The surface we are looking at belongs to a DUF1330 domain-containing protein from Pseudomonas. The binder covered two helical stretches of it, where charged and polar side chains lay alongside a leucine, a tryptophan and a tyrosine.

Here is the target: MHLIEIFLPLNTNDGTPQPVELFRRVREQLAEQFGGVTAFTRNPAKGISLLEGNERSEDDIIVYEVMVEAVDRLWWQSYKRDLEERFHQEKILIRAAAVKIIS

And here is the starting minibinder, 81 residues long: MPKTPEEAFEAVKEFVGNPDLTEFVALVRATPEESSELAARMYEYFRKLRRSGELADYELPLTMKEIEEGVFRVKVRRYPN

In silico complex, binder last:
């Protein structure tokens, strides 16, 4: 099992809020594709300053989490690029971590 | 009858070209690798059209879910920007 984390900015690079429909569509897409998604707003503290070096991006981020059995790199690379265009970002961070489910 | 990946790709292109249609759904017979390749091709096609300005007014979220072994449900929905 792998935990996939998708980091999306709440604002465009000029500080304008992203339309709420973009986030709803991502959530629906992930839920439909993977059967479920968890979302949480990132703490505005500087805990992820190393990702972009841009404090606005770090302070206003939502993280979507999905669980997958295997990481399909081609699919995730394609989806990452689609998100970059939809959110007007040069780089969207997607992380994958191997995890074990405690039964 | 499930489509082949090529038939599905052609059908998605026809859907995208008709702005009156809001949802495309099809079953596709494919391996997991073939379904990922199909998704990548669809995303690249959408990206090409977006760069040309043909999709400036729309988003086209794509999903692919294996509903039984070797059969994927492909869905594309059209949303206004």

The binder's second helix lay along the target from Asp72 to Glu85, while its second and third strands mainly met the target between Arg25 and Gln33. Every structure and every verdict on binding here came from prediction, and none from measurement. Each mutant was made from the best design so far, which I'll call the working design.

The first mutant was p.Arg51Asn + p.Lys75Asn. Binder Arg51 had formed a salt bridge with target Glu85, and binder Lys75 another with target Glu32. Introducing the pair was predicted to lower binding. The mutant could not be placed reliably on the target. Neutral asparagine cannot form salt bridges, which probably mattered, though neither edit was tested alone.

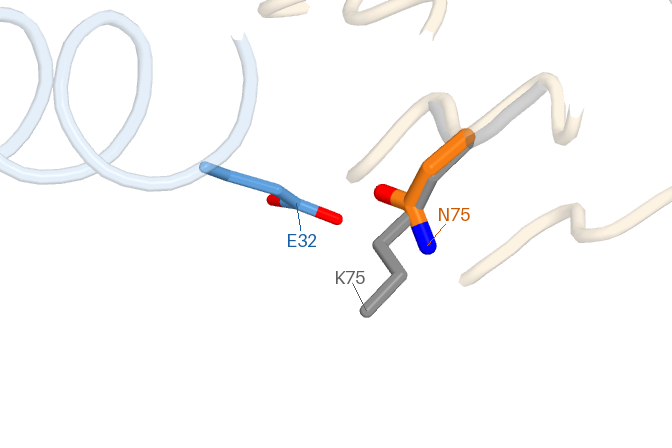
The p.Lys75Asn edit beside target Glu32, with the old side chain gray, the new one orange and the target blue. These views use one predicted model apiece and draw its polar contacts as dashes; the description keeps to bonds found in a majority of the models.

Next came p.Arg47Glu, in the second helix, where the arginine had rested against target Glu85 and the like-charged Arg81. Our model estimated that this greatly diminished binding, and it offered no trustworthy arrangement of the complex. An acid might have suited target Arg81, but it may have been repelled by the neighbouring Asp82 and Glu85.

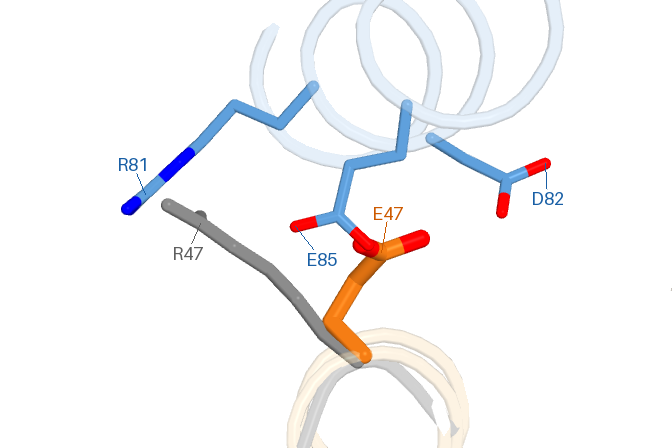
The p.Arg47Glu edit, overlaid on the earlier design's pose, with target Arg81, Asp82 and Glu85.

With p.Arg47Lys, the same position beside target Arg81 and Glu85 kept its positive charge. This edit in the binder sharply weakened predicted binding, again leaving the placement uncertain. Charge alone therefore seemed insufficient. Both replacements may have lacked the reach and the broad, flat end group of arginine.

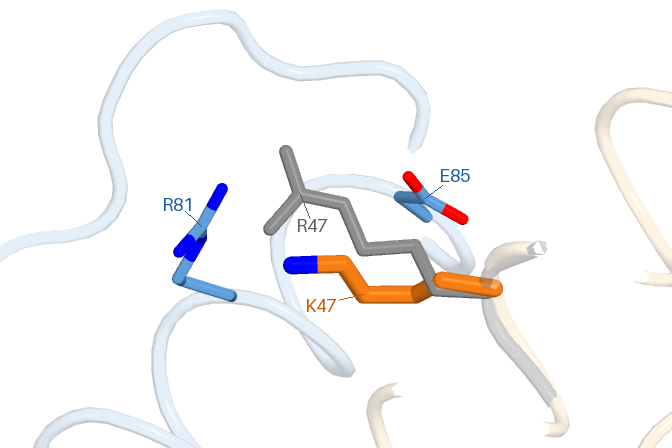
The p.Arg47Lys edit, overlaid on the earlier design's pose, with target Arg81 and Glu85.

On the second strand, p.Thr63Leu replaced a threonine nestled against target Gln29 and Glu32. For the binder carrying it, the computed association was disfavored relative to the working design. No dependable contacts emerged, but the small, polar, strand-favoring threonine plausibly suited these polar neighbours better than leucine did.

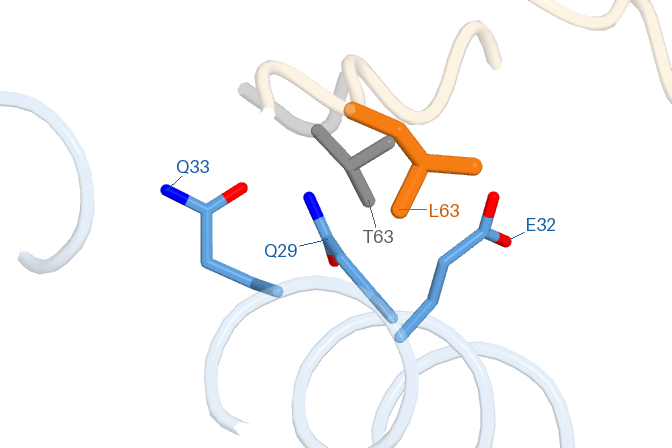
The p.Thr63Leu edit with target Gln29, Glu32 and Gln33.

Then p.Ser36Lys changed a serine in the second helix that had hydrogen-bonded to target Asp72. This binder was predicted to be a much weaker hit than the working design, and its position on the target was unresolved. Although lysine complements aspartate in charge, it may have been too long for this spot.

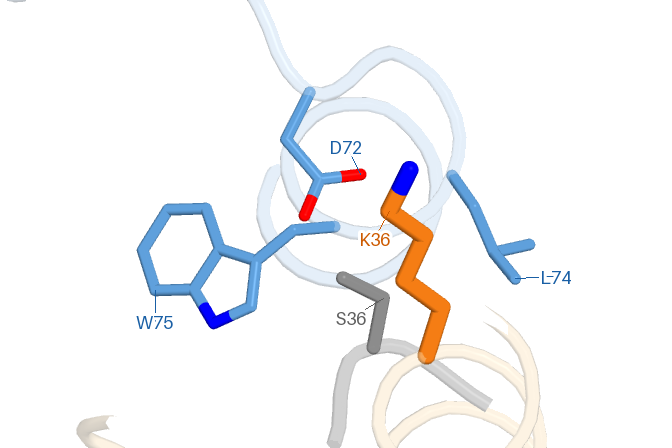
The p.Ser36Lys edit with target Asp72, Leu74 and Trp75.

Along the same helix, p.Tyr43Phe removed a single hydroxyl. The tyrosine had hydrogen-bonded to target Gln29 and leaned on target Ser78, Tyr79 and Asp82. The prediction marked this edit as strongly affinity-enhancing, and the mutant became the working design. The phenylalanine gave up the hydrogen bond, kept the other contacts and added target Trp75. Elsewhere, binder Ser36 and Glu37 settled against target Leu74, and binder Pro61 against target Gln29. The ring probably sat more snugly among the target's aromatic residues without a polar group to accommodate.

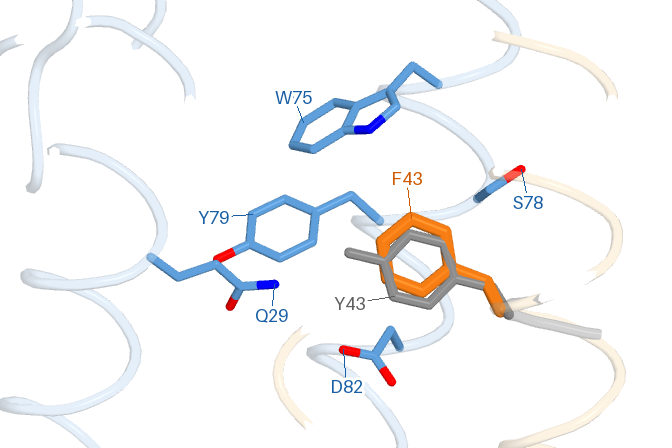
The p.Tyr43Phe edit with target Gln29, Trp75, Ser78, Tyr79 and Asp82.

Back on the second strand came p.Leu62Glu + p.Lys65Asn. Binder Leu62 had made a backbone hydrogen bond to target Gln29, while binder Lys65 had only grazed target Glu32 and Gln33. Introducing both was expected to lower binding severely. No reliable complex resulted. The new acid may have been unwelcome near target Glu28 and Glu32, although the lost lysine could also have contributed.

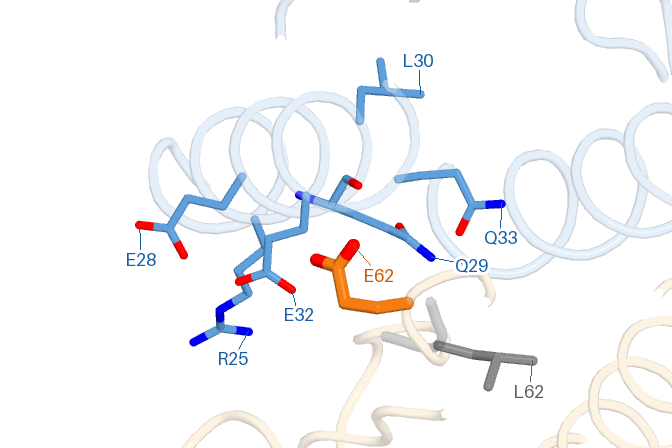
The p.Leu62Glu edit, overlaid on the earlier design's pose, with target residues including Glu28, Gln29 and Glu32.

In p.Glu37Phe + p.Tyr79Asp, the glutamate had touched target Leu74, and the binder's third-strand tyrosine had lain against target Arg25 and hydrogen-bonded to target Glu28. Our model estimated essentially unchanged binding, so the pair was not kept. The phenylalanine hardly reached target Leu74. The aspartate formed salt bridges with target Arg24 and Arg25 but sat near the like-charged Glu28, and binder Glu59 lost its bridges to target Arg25 and Arg86. Gains and losses may have cancelled.

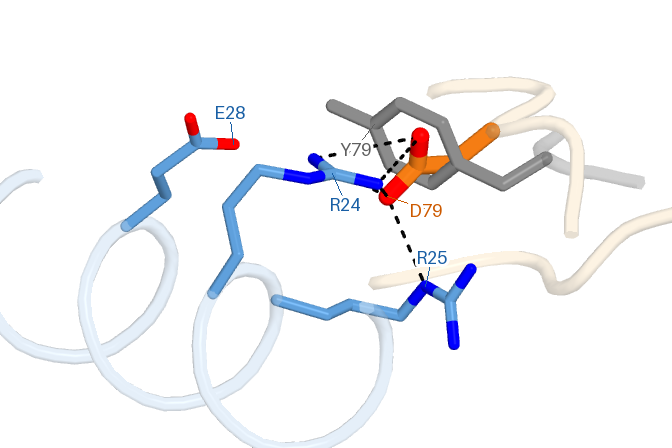
The p.Tyr79Asp edit with target Arg24, Arg25 and Glu28.

The mutant p.Lys13Glu + p.Glu37Arg changed that same glutamate on target Leu74, together with a first-helix lysine that had no lasting contact with the target. These edits in the binder strengthened predicted binding, and both were carried forward. Yet binder Glu13 found no steady partner, and binder Arg37 merely brushed target Leu74. The contacts did not explain the gain.

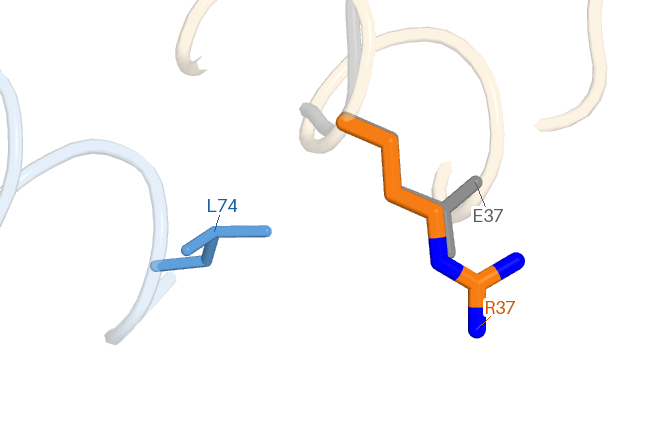
The p.Glu37Arg edit with target Leu74.

With p.Ser36His + p.Arg51Ser, the binder exchanged the serine touching target Asp72 and Leu74, and the arginine paired with target Glu85. Its modelled association was heavily disfavored relative to the working design. The histidine still hydrogen-bonded to target Asp72 and met Trp75 in place of Leu74, while binder Ser51 held on to nothing. The missing salt bridge, the bulkier ring or both could have been responsible.

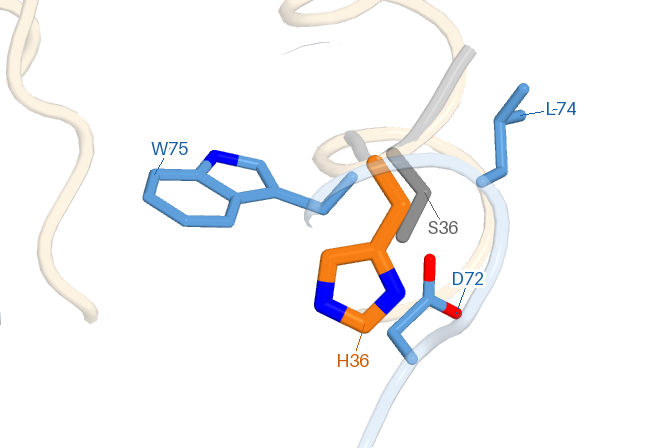
The p.Ser36His edit with target Asp72, Leu74 and Trp75.

Then p.Phe43Leu + p.Arg51Leu replaced the ring lying among target Trp75, Ser78, Tyr79 and Asp82, along with that same partner of target Glu85. This binder was computed to be a far weaker hit. Binder Leu43 retained only target Ser78 and Asp82, and binder Leu51 made no stable contact. Losing aromatic packing and a salt bridge together was the likely cost, in unknown shares.

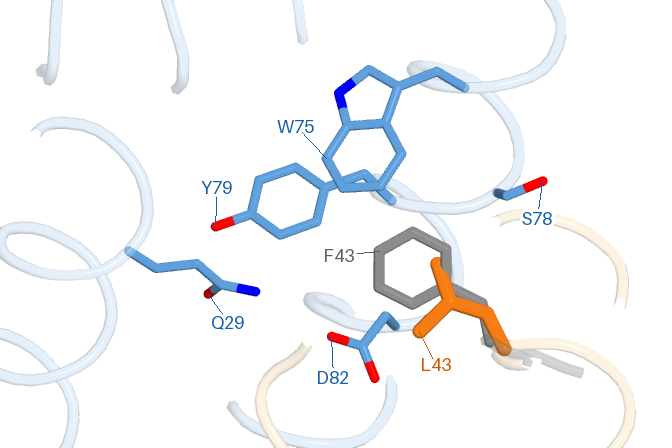
The p.Phe43Leu edit with target Gln29, Trp75, Ser78, Tyr79 and Asp82.

On the strands, p.Leu62Ser + p.Lys75His altered the leucine with the backbone bond to target Gln29 and the lysine bridging to target Glu32. The prediction classed the pair as affinity-neutral, and the working design stayed. The serine preserved the backbone bond, and the histidine touched and hydrogen-bonded to target Glu32. Both positions apparently tolerated a new side chain so long as a link to the target survived.

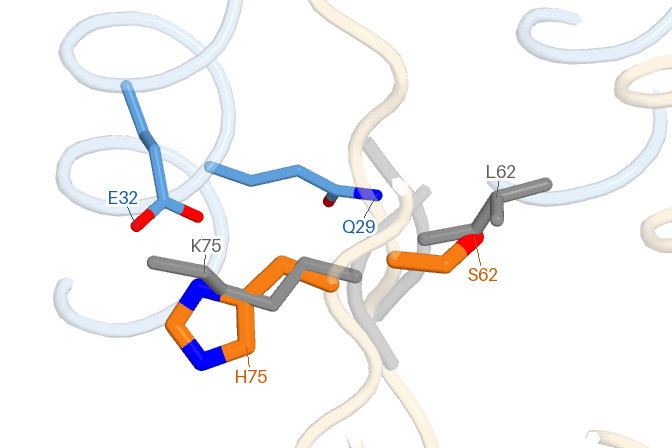
The p.Leu62Ser and p.Lys75His edits with target Gln29 and Glu32.

The single edit p.Arg50Gln neutralized a second-helix arginine that, in the working design, had bridged to target Asp82 and rested on target Glu85. Introducing it was predicted to lower binding. The glutamine only skimmed target Glu85, suggesting that this acidic patch preferred a long, positive partner.

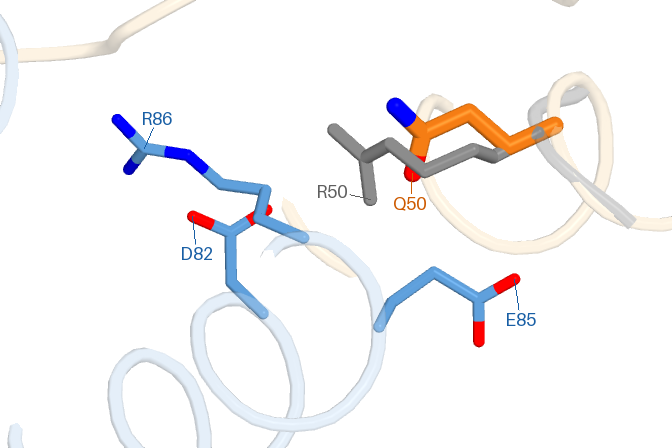
The p.Arg50Gln edit with target Asp82, Glu85 and Arg86.

In p.Leu62Pro + p.Tyr79Arg, the leucine had supplied the backbone bond to target Gln29, and the tyrosine had lain on target Arg25. Our model estimated that the pair greatly diminished binding. Proline, which has no backbone amide hydrogen, lost that bond, and the arginine sat against the like-charged target Arg25. Binder Glu59 also lost its bridge to target Arg86, and binder Pro80 its backbone bond to target Arg25. Either edit could have done the damage.

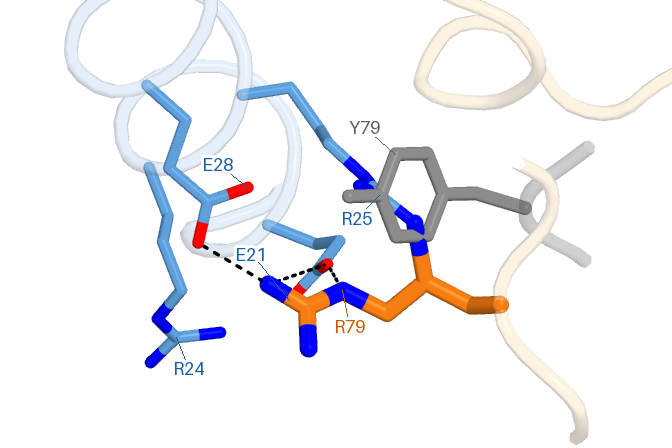
The p.Tyr79Arg edit with target Glu21, Arg24, Arg25 and Glu28.

Next, p.Pro61Asp replaced a second-strand proline resting on target Gln29. This edit in the binder weakened predicted binding. The aspartate kept that contact and even gained a salt bridge to target Arg86, but target Arg25 lost its bridge to binder Glu59 and its backbone bond to binder Pro80. Those losses may have outweighed the new links here and elsewhere.

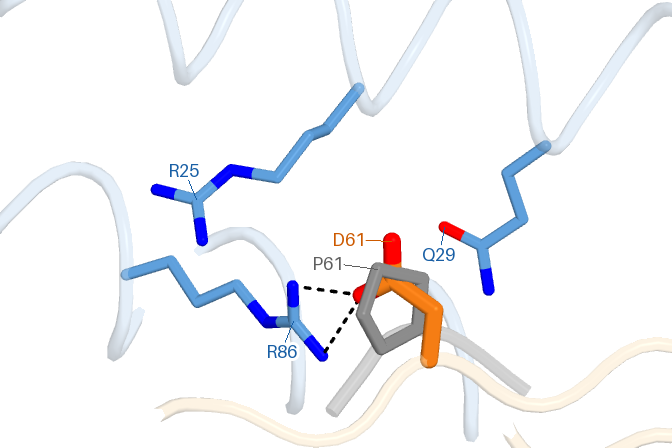
The p.Pro61Asp edit with target Arg25, Gln29 and Arg86.

The mutant p.Pro61Val + p.Met64Thr changed that proline on target Gln29 again, plus a methionine with a backbone hydrogen bond to target Gln33. For this binder, the computed association was favored over the working design, which it replaced. Both contacts persisted, and binder Thr64 added a hydrogen bond to target Trp75. That bond may have helped, as may the liking of beta-branched valine and threonine for strands, but neither edit could be credited alone.

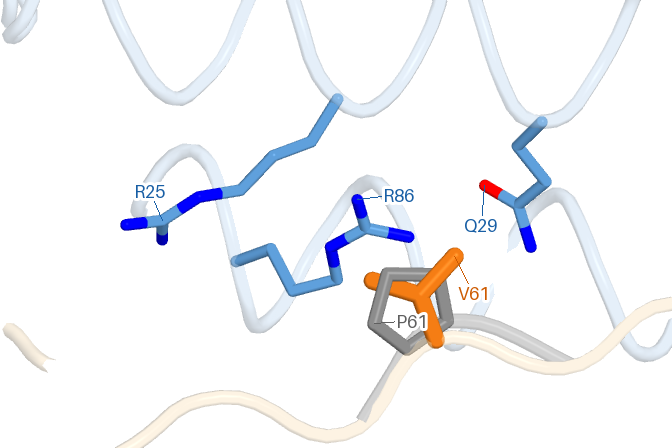
The p.Pro61Val edit with target Arg25, Gln29 and Arg86.

With p.Ser35Ala, the second helix lost a hydroxyl that had no regular partner on the target. This binder was predicted to be a comparable hit to the working design and was not kept. The alanine made no steady contact either, presumably why little changed.

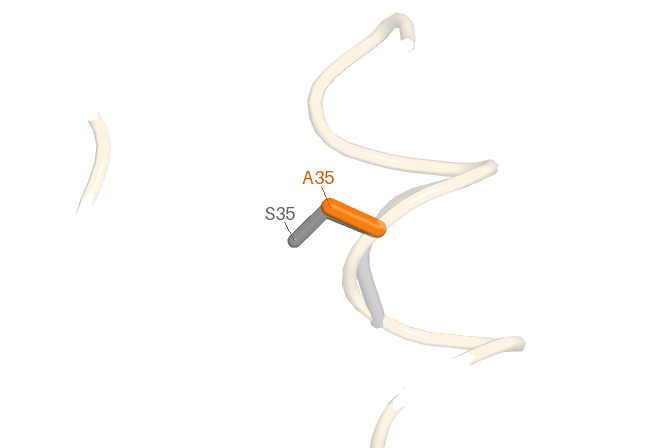
The p.Ser35Ala edit, with no target residue near enough to draw.

The best design overall thus carried p.Lys13Glu + p.Glu37Arg + p.Tyr43Phe + p.Pro61Val + p.Met64Thr. It had a confidently modelled interface and was predicted to bind far better than the start.

Here is its sequence: MPKTPEEAFEAVEEFVGNPDLTEFVALVRATPEESSRLAARMFEYFRKLRRSGELADYELVLTTKEIEEGVFRVKVRRYPN

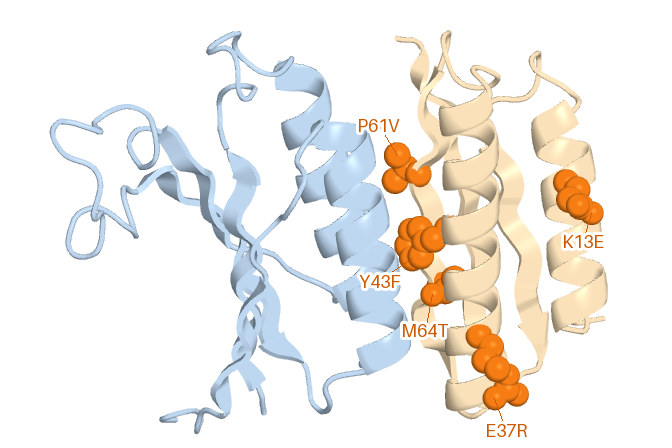
The final complex, with the target pale blue, the binder pale orange and the side chains that differ from the start as orange spheres.

So what did this target want? On the binder's second helix, the predictions favored phenylalanine at 43, against target Trp75 and Tyr79, and a small serine at 36, beside target Asp72. They favored arginines at binder positions 47, 50 and 51, facing the target's acidic patch at Asp82 and Glu85, although 51 was only ever edited in pairs.

On the binder's strands, they favored valine at 61 together with threonine at 64, threonine at 63, and intact backbone bonds to target Gln29 and Gln33. Lysine or histidine at binder position 75 could partner target Glu32, and the best design kept binder Glu59 and Pro80 linked to target Arg25.

The predictions argued against lysine at binder position 36, even a like-charged substitute at 47, glutamine at 50, aspartate at 61 and leucine at 63. Paired edits also cast doubt on leucine at 43, proline or glutamate at 62, and arginine at 79. On this heavily charged surface, an added salt bridge did not ensure better predicted binding when existing links were lost along the way.